# Fitting a nanobody to a GTPase-associated adaptor domain

The target is a GTPase-associated adaptor domain-containing protein from Betaproteobacteria, possibly just one domain of it.

Target sequence: MEAVAREVPPSPPTEADVTEPSTDNLVFRFWQLSGSQMRDIALELGLITKADLKVPPHQRYHSALKLAREKGLLVELAKEIEKREKCA

Starting nanobody: DVQLVESGGGLVQAGGSLRLSCAASGFPLSDSYTYWGRQAPGKGREWVSGIFAFDGTTYYADSVKGRFTISRDNAKNTLYLQMNNLKPEDTALYYCARRDDPDLDFTYWGQGTQVTVSS

Predicted complex (target, then binder):
Amino acid sequence: MEAVAREVPPSPPTEADVTEPSTDNLVFRFWQLSGSQMRDIALELGLITKADLKVPPHQRYHSALKLAREKGLLVELAKEIEKREKCA
Amino acid sequence: DVQLVESGGGLVQAGGSLRLSCAASGFPLSDSYTYWGRQAPGKGREWVSGIFAFDGTTYYADSVKGRFTISRDNAKNTLYLQMNNLKPEDTALYYCARRDDPDLDFTYWGQGTQVTVSS
């Protein structure tokens, strides 16, 4: 009998964890940031380009948030939001 | 000039219902992000529910999902919050807010309407 290390890799995040980790909460928290913080995050994550700054801001950031979900970037978005919330 | 005026609050027994209204002026609800928030005594502001104008997508805090329904009437430029199955922990000052133009970094909110849920 051999002590076999638990070589079974940890389960990957579930599809819900990747696609919707507290999506409603993230949407609200993003909208509470300053406009410059919203812009910086969206540009940094590739959710908008500089050309998108001509798009009305409500549509701009609504579309950016939908894209973050579609590209599986909600964890990254949460991290960037958290950084700005801590910089109070 | 932007104004948001809430109404419909009151005292209600646990399990009861209330409908809040937010009359908006100075901007159309149909092209902005508007939401309801609340502030319980001694607590910070908490988000409750929001609605996006362009595709009508609604969002809810987990604590109210299934019990509260946000809606709007664009012709009356009025935002609503239907609150069902109220609990004592829903007691708070409820306000509507508009995150207007993020490029100008403005957020407007009203004075609020008090909701008190007795056990």

The target's site is mostly helical, with one stretch running from Asp24 past Phe28 and Trp31 to Met38, and another from Pro57 to Lys66. Numbering is sequential along each chain, with no antibody scheme. Every structure and binding effect here is a computer prediction, not a measurement. Each mutant is compared with the template, the best design so far.

## CDR3 and the aromatics around target Trp31

The first mutant changes binder arginine 99 to glycine and proline 102 to isoleucine, and predicted binding is much weaker. In the template, CDR3's Arg99 lies against target Trp31 and hydrogen-bonds to the backbone of Trp31 and Leu33, while Pro102 nestles among target Trp31, Met38, Pro57 and Tyr61. Glycine has no side chain to replace arginine's, a plausible cost, but the mutant cannot be placed reliably on the target.

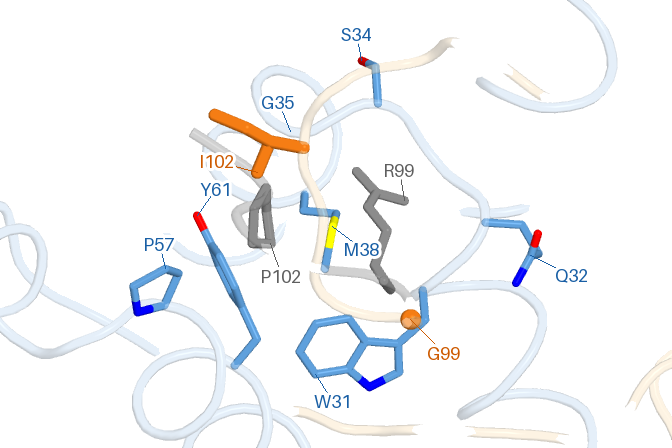
Binder arginine 99 to glycine and proline 102 to isoleucine on the template's pose, with old side chains gray, new ones orange and target residues, including Trp31 and Met38, blue. The close-ups each come from a single predicted structure, whose polar contacts are dashed; the text goes by what most predictions agree on, which may be fewer bonds.

Swapping tyrosine 33 to arginine and arginine 99 to aspartate also gives a far poorer predicted binder, with no dependable pose. CDR1 loses a ring that rested on target Trp31, and a short, negative aspartate seems ill suited to the backbone oxygens that Arg99 reached.

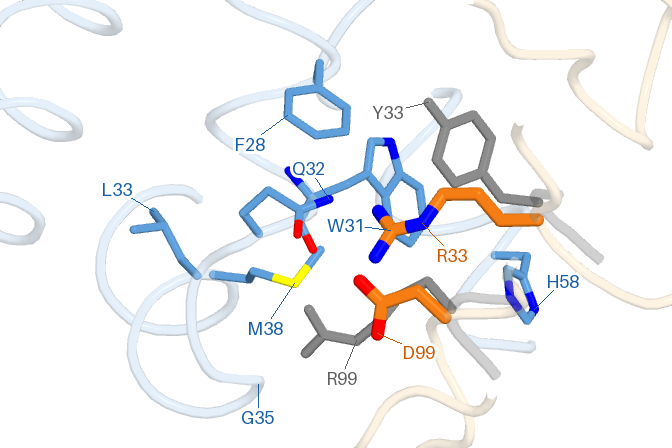
Tyrosine 33 to arginine and arginine 99 to aspartate on the template's pose, near target Trp31 and Leu33.

With tyrosine 35 to glycine, phenylalanine 52 to isoleucine and arginine 99 to tryptophan, predicted affinity is much lower. Binder Tyr35 met target Phe28 and Gln32, and Phe52 met target Trp31 and His62. Removing both rings may hollow out the interface, though the new placement is too uncertain to tell.

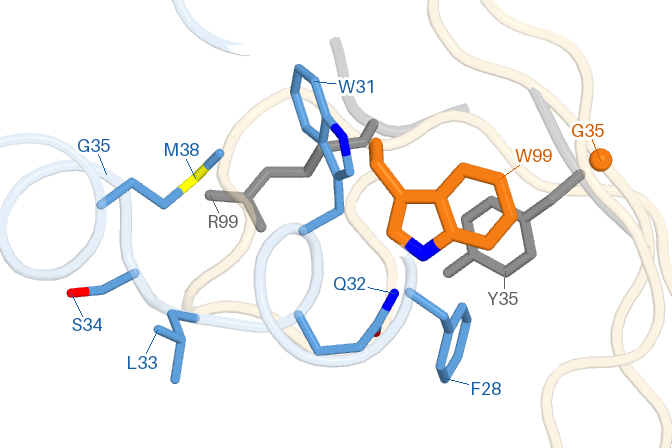
Tyrosine 35 to glycine and arginine 99 to tryptophan on the template's pose, near target Phe28 and Trp31.

Changing tyrosine 33 to phenylalanine and threonine 107 to isoleucine makes the modelled interaction much stronger. Phe33 keeps a ring on target Trp31 and adds a backbone hydrogen bond to target His58, while Ile107 only grazes the target. Binder Phe52 trades target Trp31 for Gln59, Arg98 meets target His58, and Leu104 replaces Pro102 against target Met38. Shedding the hydroxyl may let the loops settle differently, but neither swap is tested alone. Both enter the template.

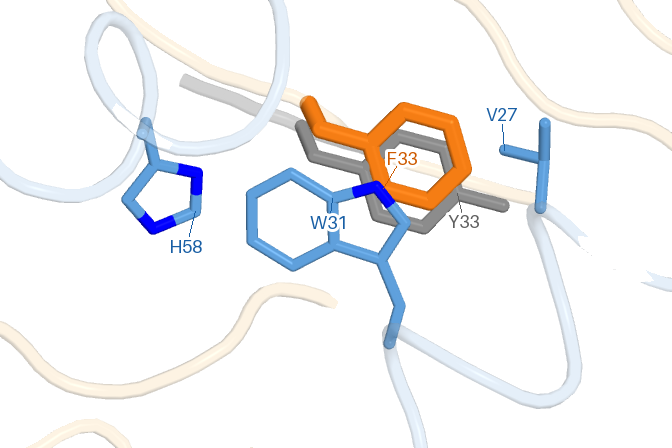
Tyrosine 33 to phenylalanine beside target Val27, Trp31 and His58, with the old binder laid onto the new pose.

## CDR2 beside target Asp24 and Val27

Next come tyrosine 59 to phenylalanine and aspartate 101 to serine, and predicted binding is far weaker. The local contacts don't explain it: binder residue 59 still leans on target Asp24 and Val27, and residue 101 stays peripheral. Elsewhere, binder Phe33 and Arg98 lose their links to target His58.

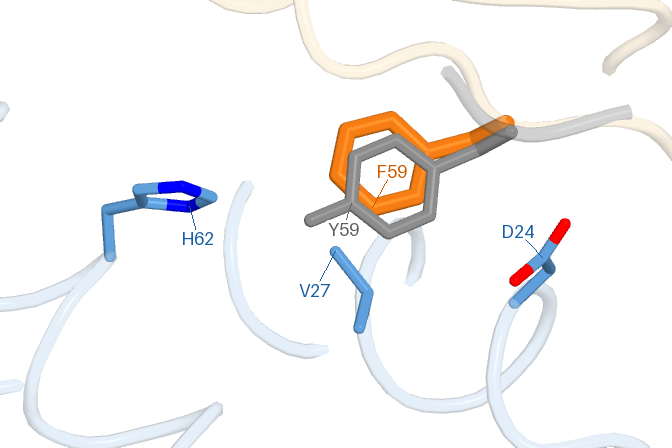
Tyrosine 59 to phenylalanine near target Asp24, Val27 and His62.

Pairing tyrosine 59 to asparagine with aspartate 103 to glycine is predicted to be very harmful, and no reliable pose emerges. Asp103 only skimmed target Gly35, so the missing tyrosine is the likelier cause, although glycine could also loosen CDR3.

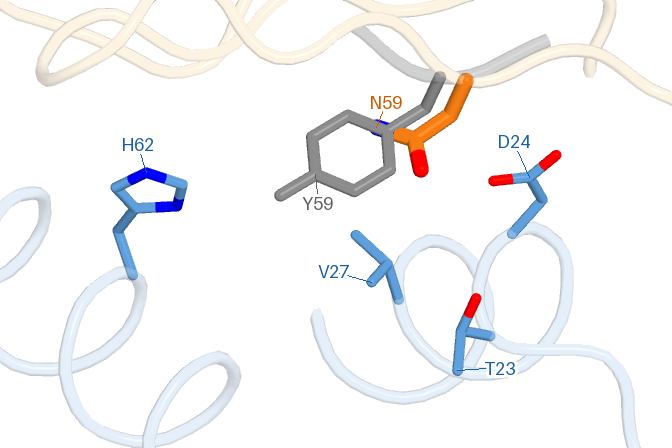
Tyrosine 59 to asparagine near target Thr23, Asp24 and Val27.

## The loops between target Trp31 and His62

In CDR1, aspartate 31 to threonine and phenylalanine 33 to threonine lower predicted affinity sharply. Binder residue 31 remains marginal. Thr33 gains a hydrogen bond to target His58 but leaves target Trp31, and the pose shifts. A polar contact seems a poor exchange for an aromatic surface.

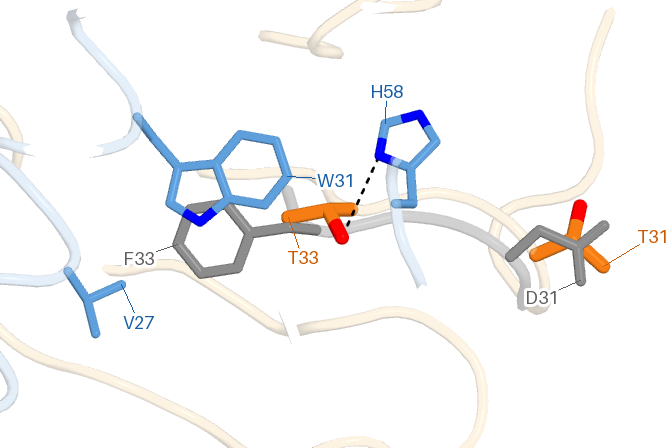
Aspartate 31 and phenylalanine 33, each to threonine, beside target Trp31 and His58.

Combining phenylalanine 52 to valine, tyrosine 59 to asparagine and arginine 99 to isoleucine yields a much poorer predicted binder. Its position is unresolved, but CDR2 has lost rings that met both stretches of the site, and isoleucine's side chain cannot donate arginine's hydrogen bonds.

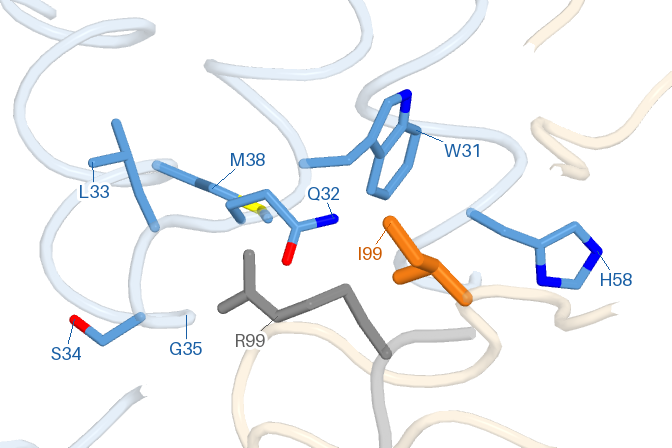
Arginine 99 to isoleucine near target Trp31, Leu33 and His58.

After swapping phenylalanine 33 to leucine and aspartate 105 to leucine, the modelled interaction gets far weaker. Leu33 still touches target Trp31 but drops the backbone bond to His58, and Leu105 gives up aspartate's hydrogen bond to the backbone of target Gly35. Either loss could matter.

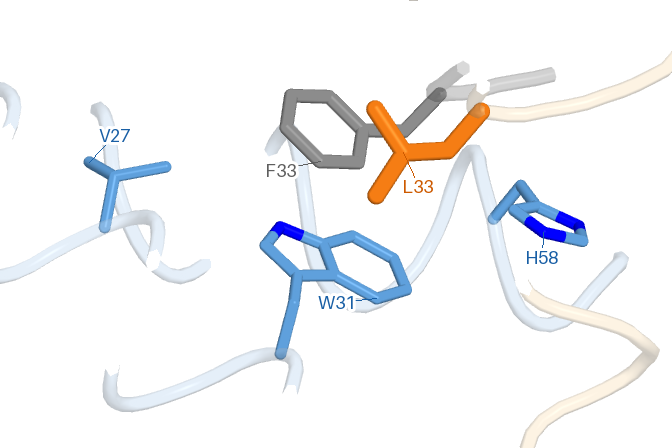
Phenylalanine 33 to leucine beside target Val27, Trp31 and His58.

Another mutant takes phenylalanine 33 to tyrosine, arginine 99 to glutamate and phenylalanine 106 to lysine. Predicted binding is much weaker, with no trustworthy placement. Phe106 had only glancing contacts, and Tyr33 allowed a pose at the start, so suspicion falls on putting a negative glutamate near the target's backbone oxygens.

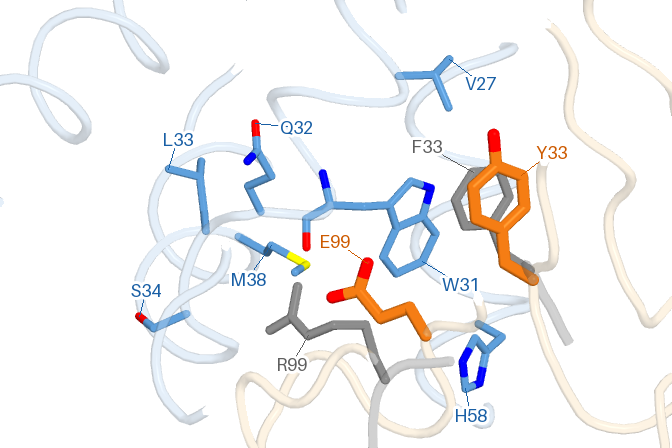
Arginine 99 to glutamate and phenylalanine 33 to tyrosine around target Trp31 and Leu33.

Changing phenylalanine 52 to serine and aspartate 101 to valine is predicted to be harmful. Phe52 spanned target His58, Gln59 and His62, whereas little Ser52 scarcely reaches His62. Binder Phe54 picks up Gln59 and His62, and Val101 meets target Pro57, apparently without making up the difference.

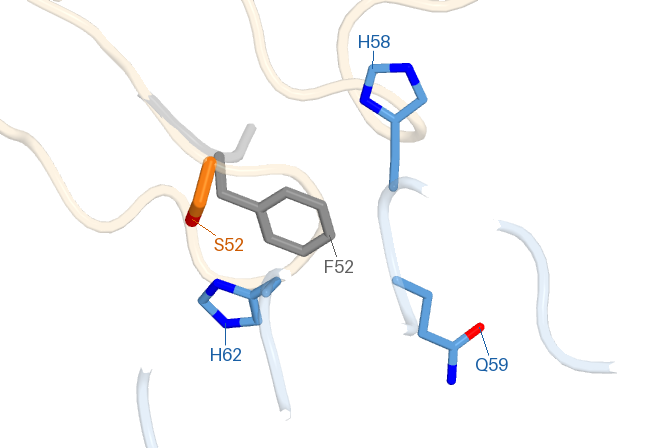
Phenylalanine 52 to serine facing target His58, Gln59 and His62.

With aspartate 31 to leucine and phenylalanine 33 to leucine, predicted affinity is far lower. Both binder positions keep their contacts, so the cause is unclear. Binder Phe52, Thr57 and Arg98 each lose a contact along the target's His58 helix, suggesting that leucine seats the nanobody differently from a flat ring.

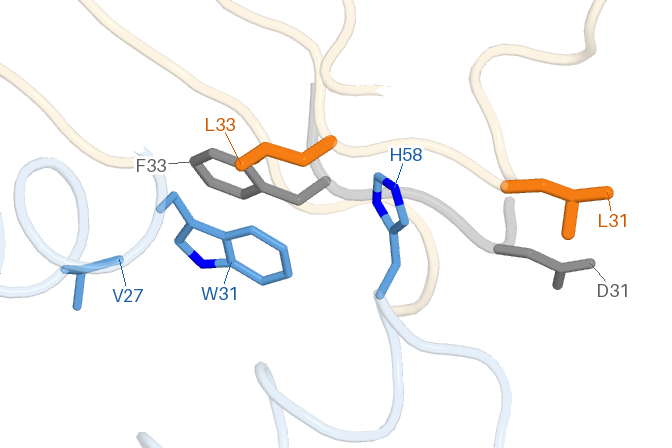
Aspartate 31 and phenylalanine 33, each to leucine, near target Trp31 and His58.

## CDR3 and its neighbours across the site

Swapping tyrosine 35 to phenylalanine and arginine 99 to tryptophan weakens the modelled interaction. Phe35 stays against target Phe28. Trp99 covers target Phe28 and Trp31 and still bonds to the Trp31 backbone, but the bond to target Leu33 disappears. Extra bulk may not compensate for that bond or the positive charge.

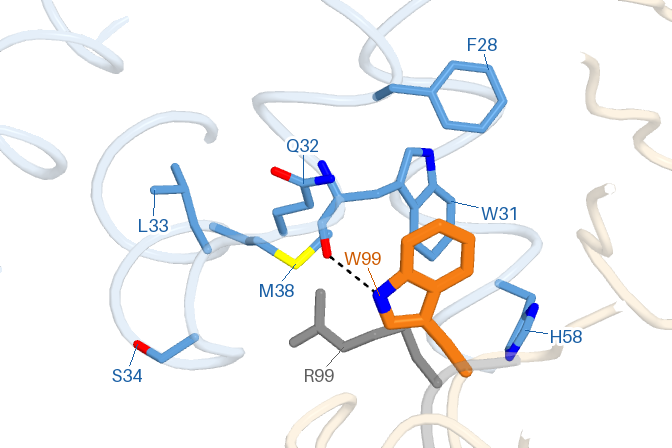
Arginine 99 to tryptophan among target Phe28, Trp31 and Leu33.

Together, arginine 98 to asparagine, aspartate 103 to glutamine and tyrosine 108 to isoleucine make a poorer predicted binder. None of the new residues holds a steady contact, and the pose moves. Of the old ones, only Arg98 sat firmly against the target, at His58, so its loss may contribute.

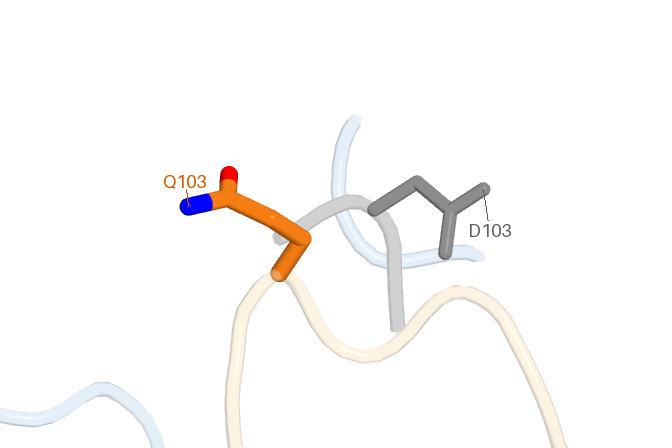
Aspartate 103 to glutamine, with no target residue close enough to draw.

For tyrosine 59 to asparagine plus arginine 98 to histidine, predicted binding is much weaker. The old side chains met target Asp24 and Val27 at one end of the site and His58 at the other. Like the earlier Asn59 mutants, this one lacks a credible pose, which points toward a need for the tyrosine.

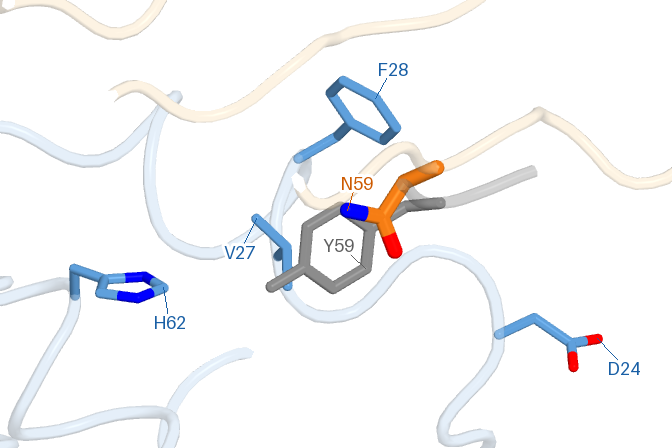
Tyrosine 59 to asparagine beside target Asp24, Val27 and Phe28.

With serine 32 to phenylalanine, arginine 99 to lysine and proline 102 to serine, predicted affinity is higher. Binder Phe32 rests against target His58, which serine only brushed. Lys99 preserves arginine's contacts, including the bonds to the backbone of target Trp31 and Leu33, and Ser102 grazes target Pro57. Binder Asp100 gains a backbone bond to His58 as Arg98 lets go of it. The new ring is a plausible source of the gain, though it is not isolated. All three swaps join the template.

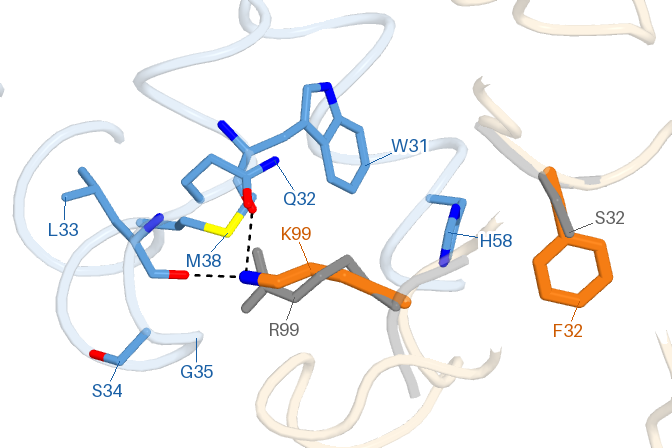
Arginine 99 to lysine and serine 32 to phenylalanine near target Trp31, Leu33 and His58.

Taking phenylalanine 33 to arginine and aspartate 101 to lysine is predicted to be severely harmful, leaving the placement uncertain. The template's Phe33 contacts both Phe28 and Trp31 on the target, a nonpolar patch where burying a charge is probably costly. Asp101 made only light contact.

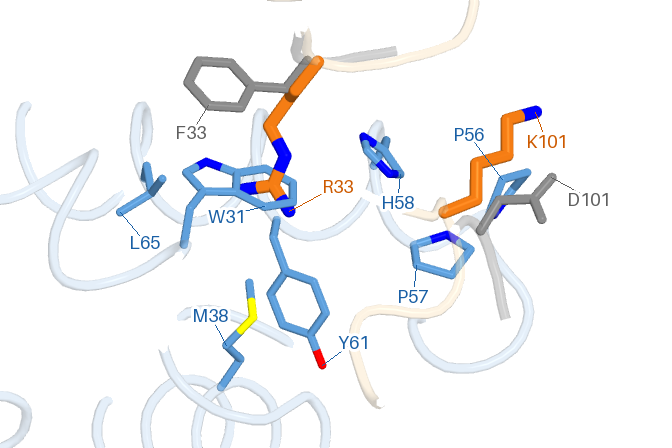
Phenylalanine 33 to arginine and aspartate 101 to lysine on the template's pose, near target Trp31, Pro57 and His58.

Changing glycine 50 to methionine and isoleucine 107 to tyrosine makes the modelled interaction much weaker. The new contacts don't show why: Met50 reaches target Val27, Phe28 and Trp31, and Tyr107 bonds to the Trp31 backbone, where the old residues offered almost nothing. Binder Tyr59 does lose target Phe28, so crowding is possible.

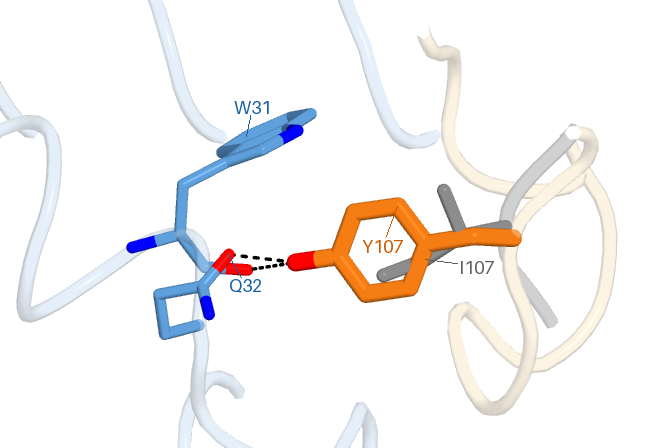
Isoleucine 107 to tyrosine beside target Trp31 and Gln32.

## The whole interface

The best design carries Phe32, Phe33, Lys99, Ser102 and Ile107. It is a far better predicted binder than the start, with a confidently modelled interface.

Final sequence: DVQLVESGGGLVQAGGSLRLSCAASGFPLSDFFTYWGRQAPGKGREWVSGIFAFDGTTYYADSVKGRFTISRDNAKNTLYLQMNNLKPEDTALYYCARKDDSDLDFIYWGQGTQVTVSS

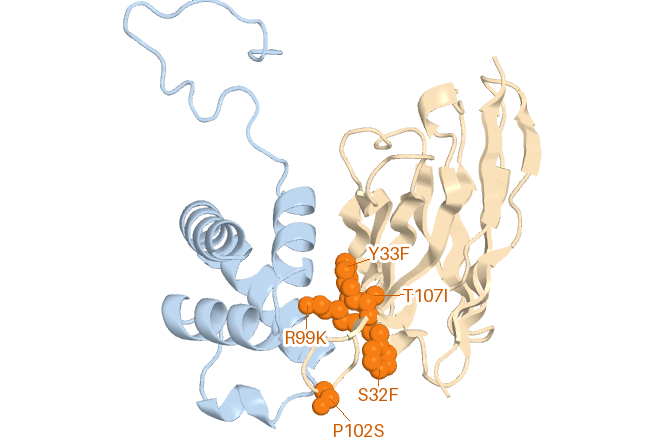
The final complex, with the target pale blue, the binder pale orange and side chains changed from the start as orange spheres.

Because swaps always come in groups, each position's preference is an inference. The predictions favor an aromatic binder face: phenylalanine at 33 against target Phe28 and Trp31, rings at 32 and 52 along the target's His58 helix, and tyrosine at 59 over target Asp24 and Val27. At binder position 99 they favor lysine or arginine, long positive side chains that reach the backbone of target Trp31 and Leu33.

Around this core, binder Tyr35 and Trp47 cover target Phe28, Leu104 meets target Met38, and Asp105 bonds to target Gly35. Binder Asp55 and Lys65, never varied, form salt bridges with target Lys66 and Asp24 respectively.

The predictions argue against small, aliphatic or charged residues at binder position 33, acidic or uncharged ones at 99, shrinking 52 and replacing Tyr59. They also caution against adding bulk at 50 and 107 together, where more contacts come with much weaker predicted binding.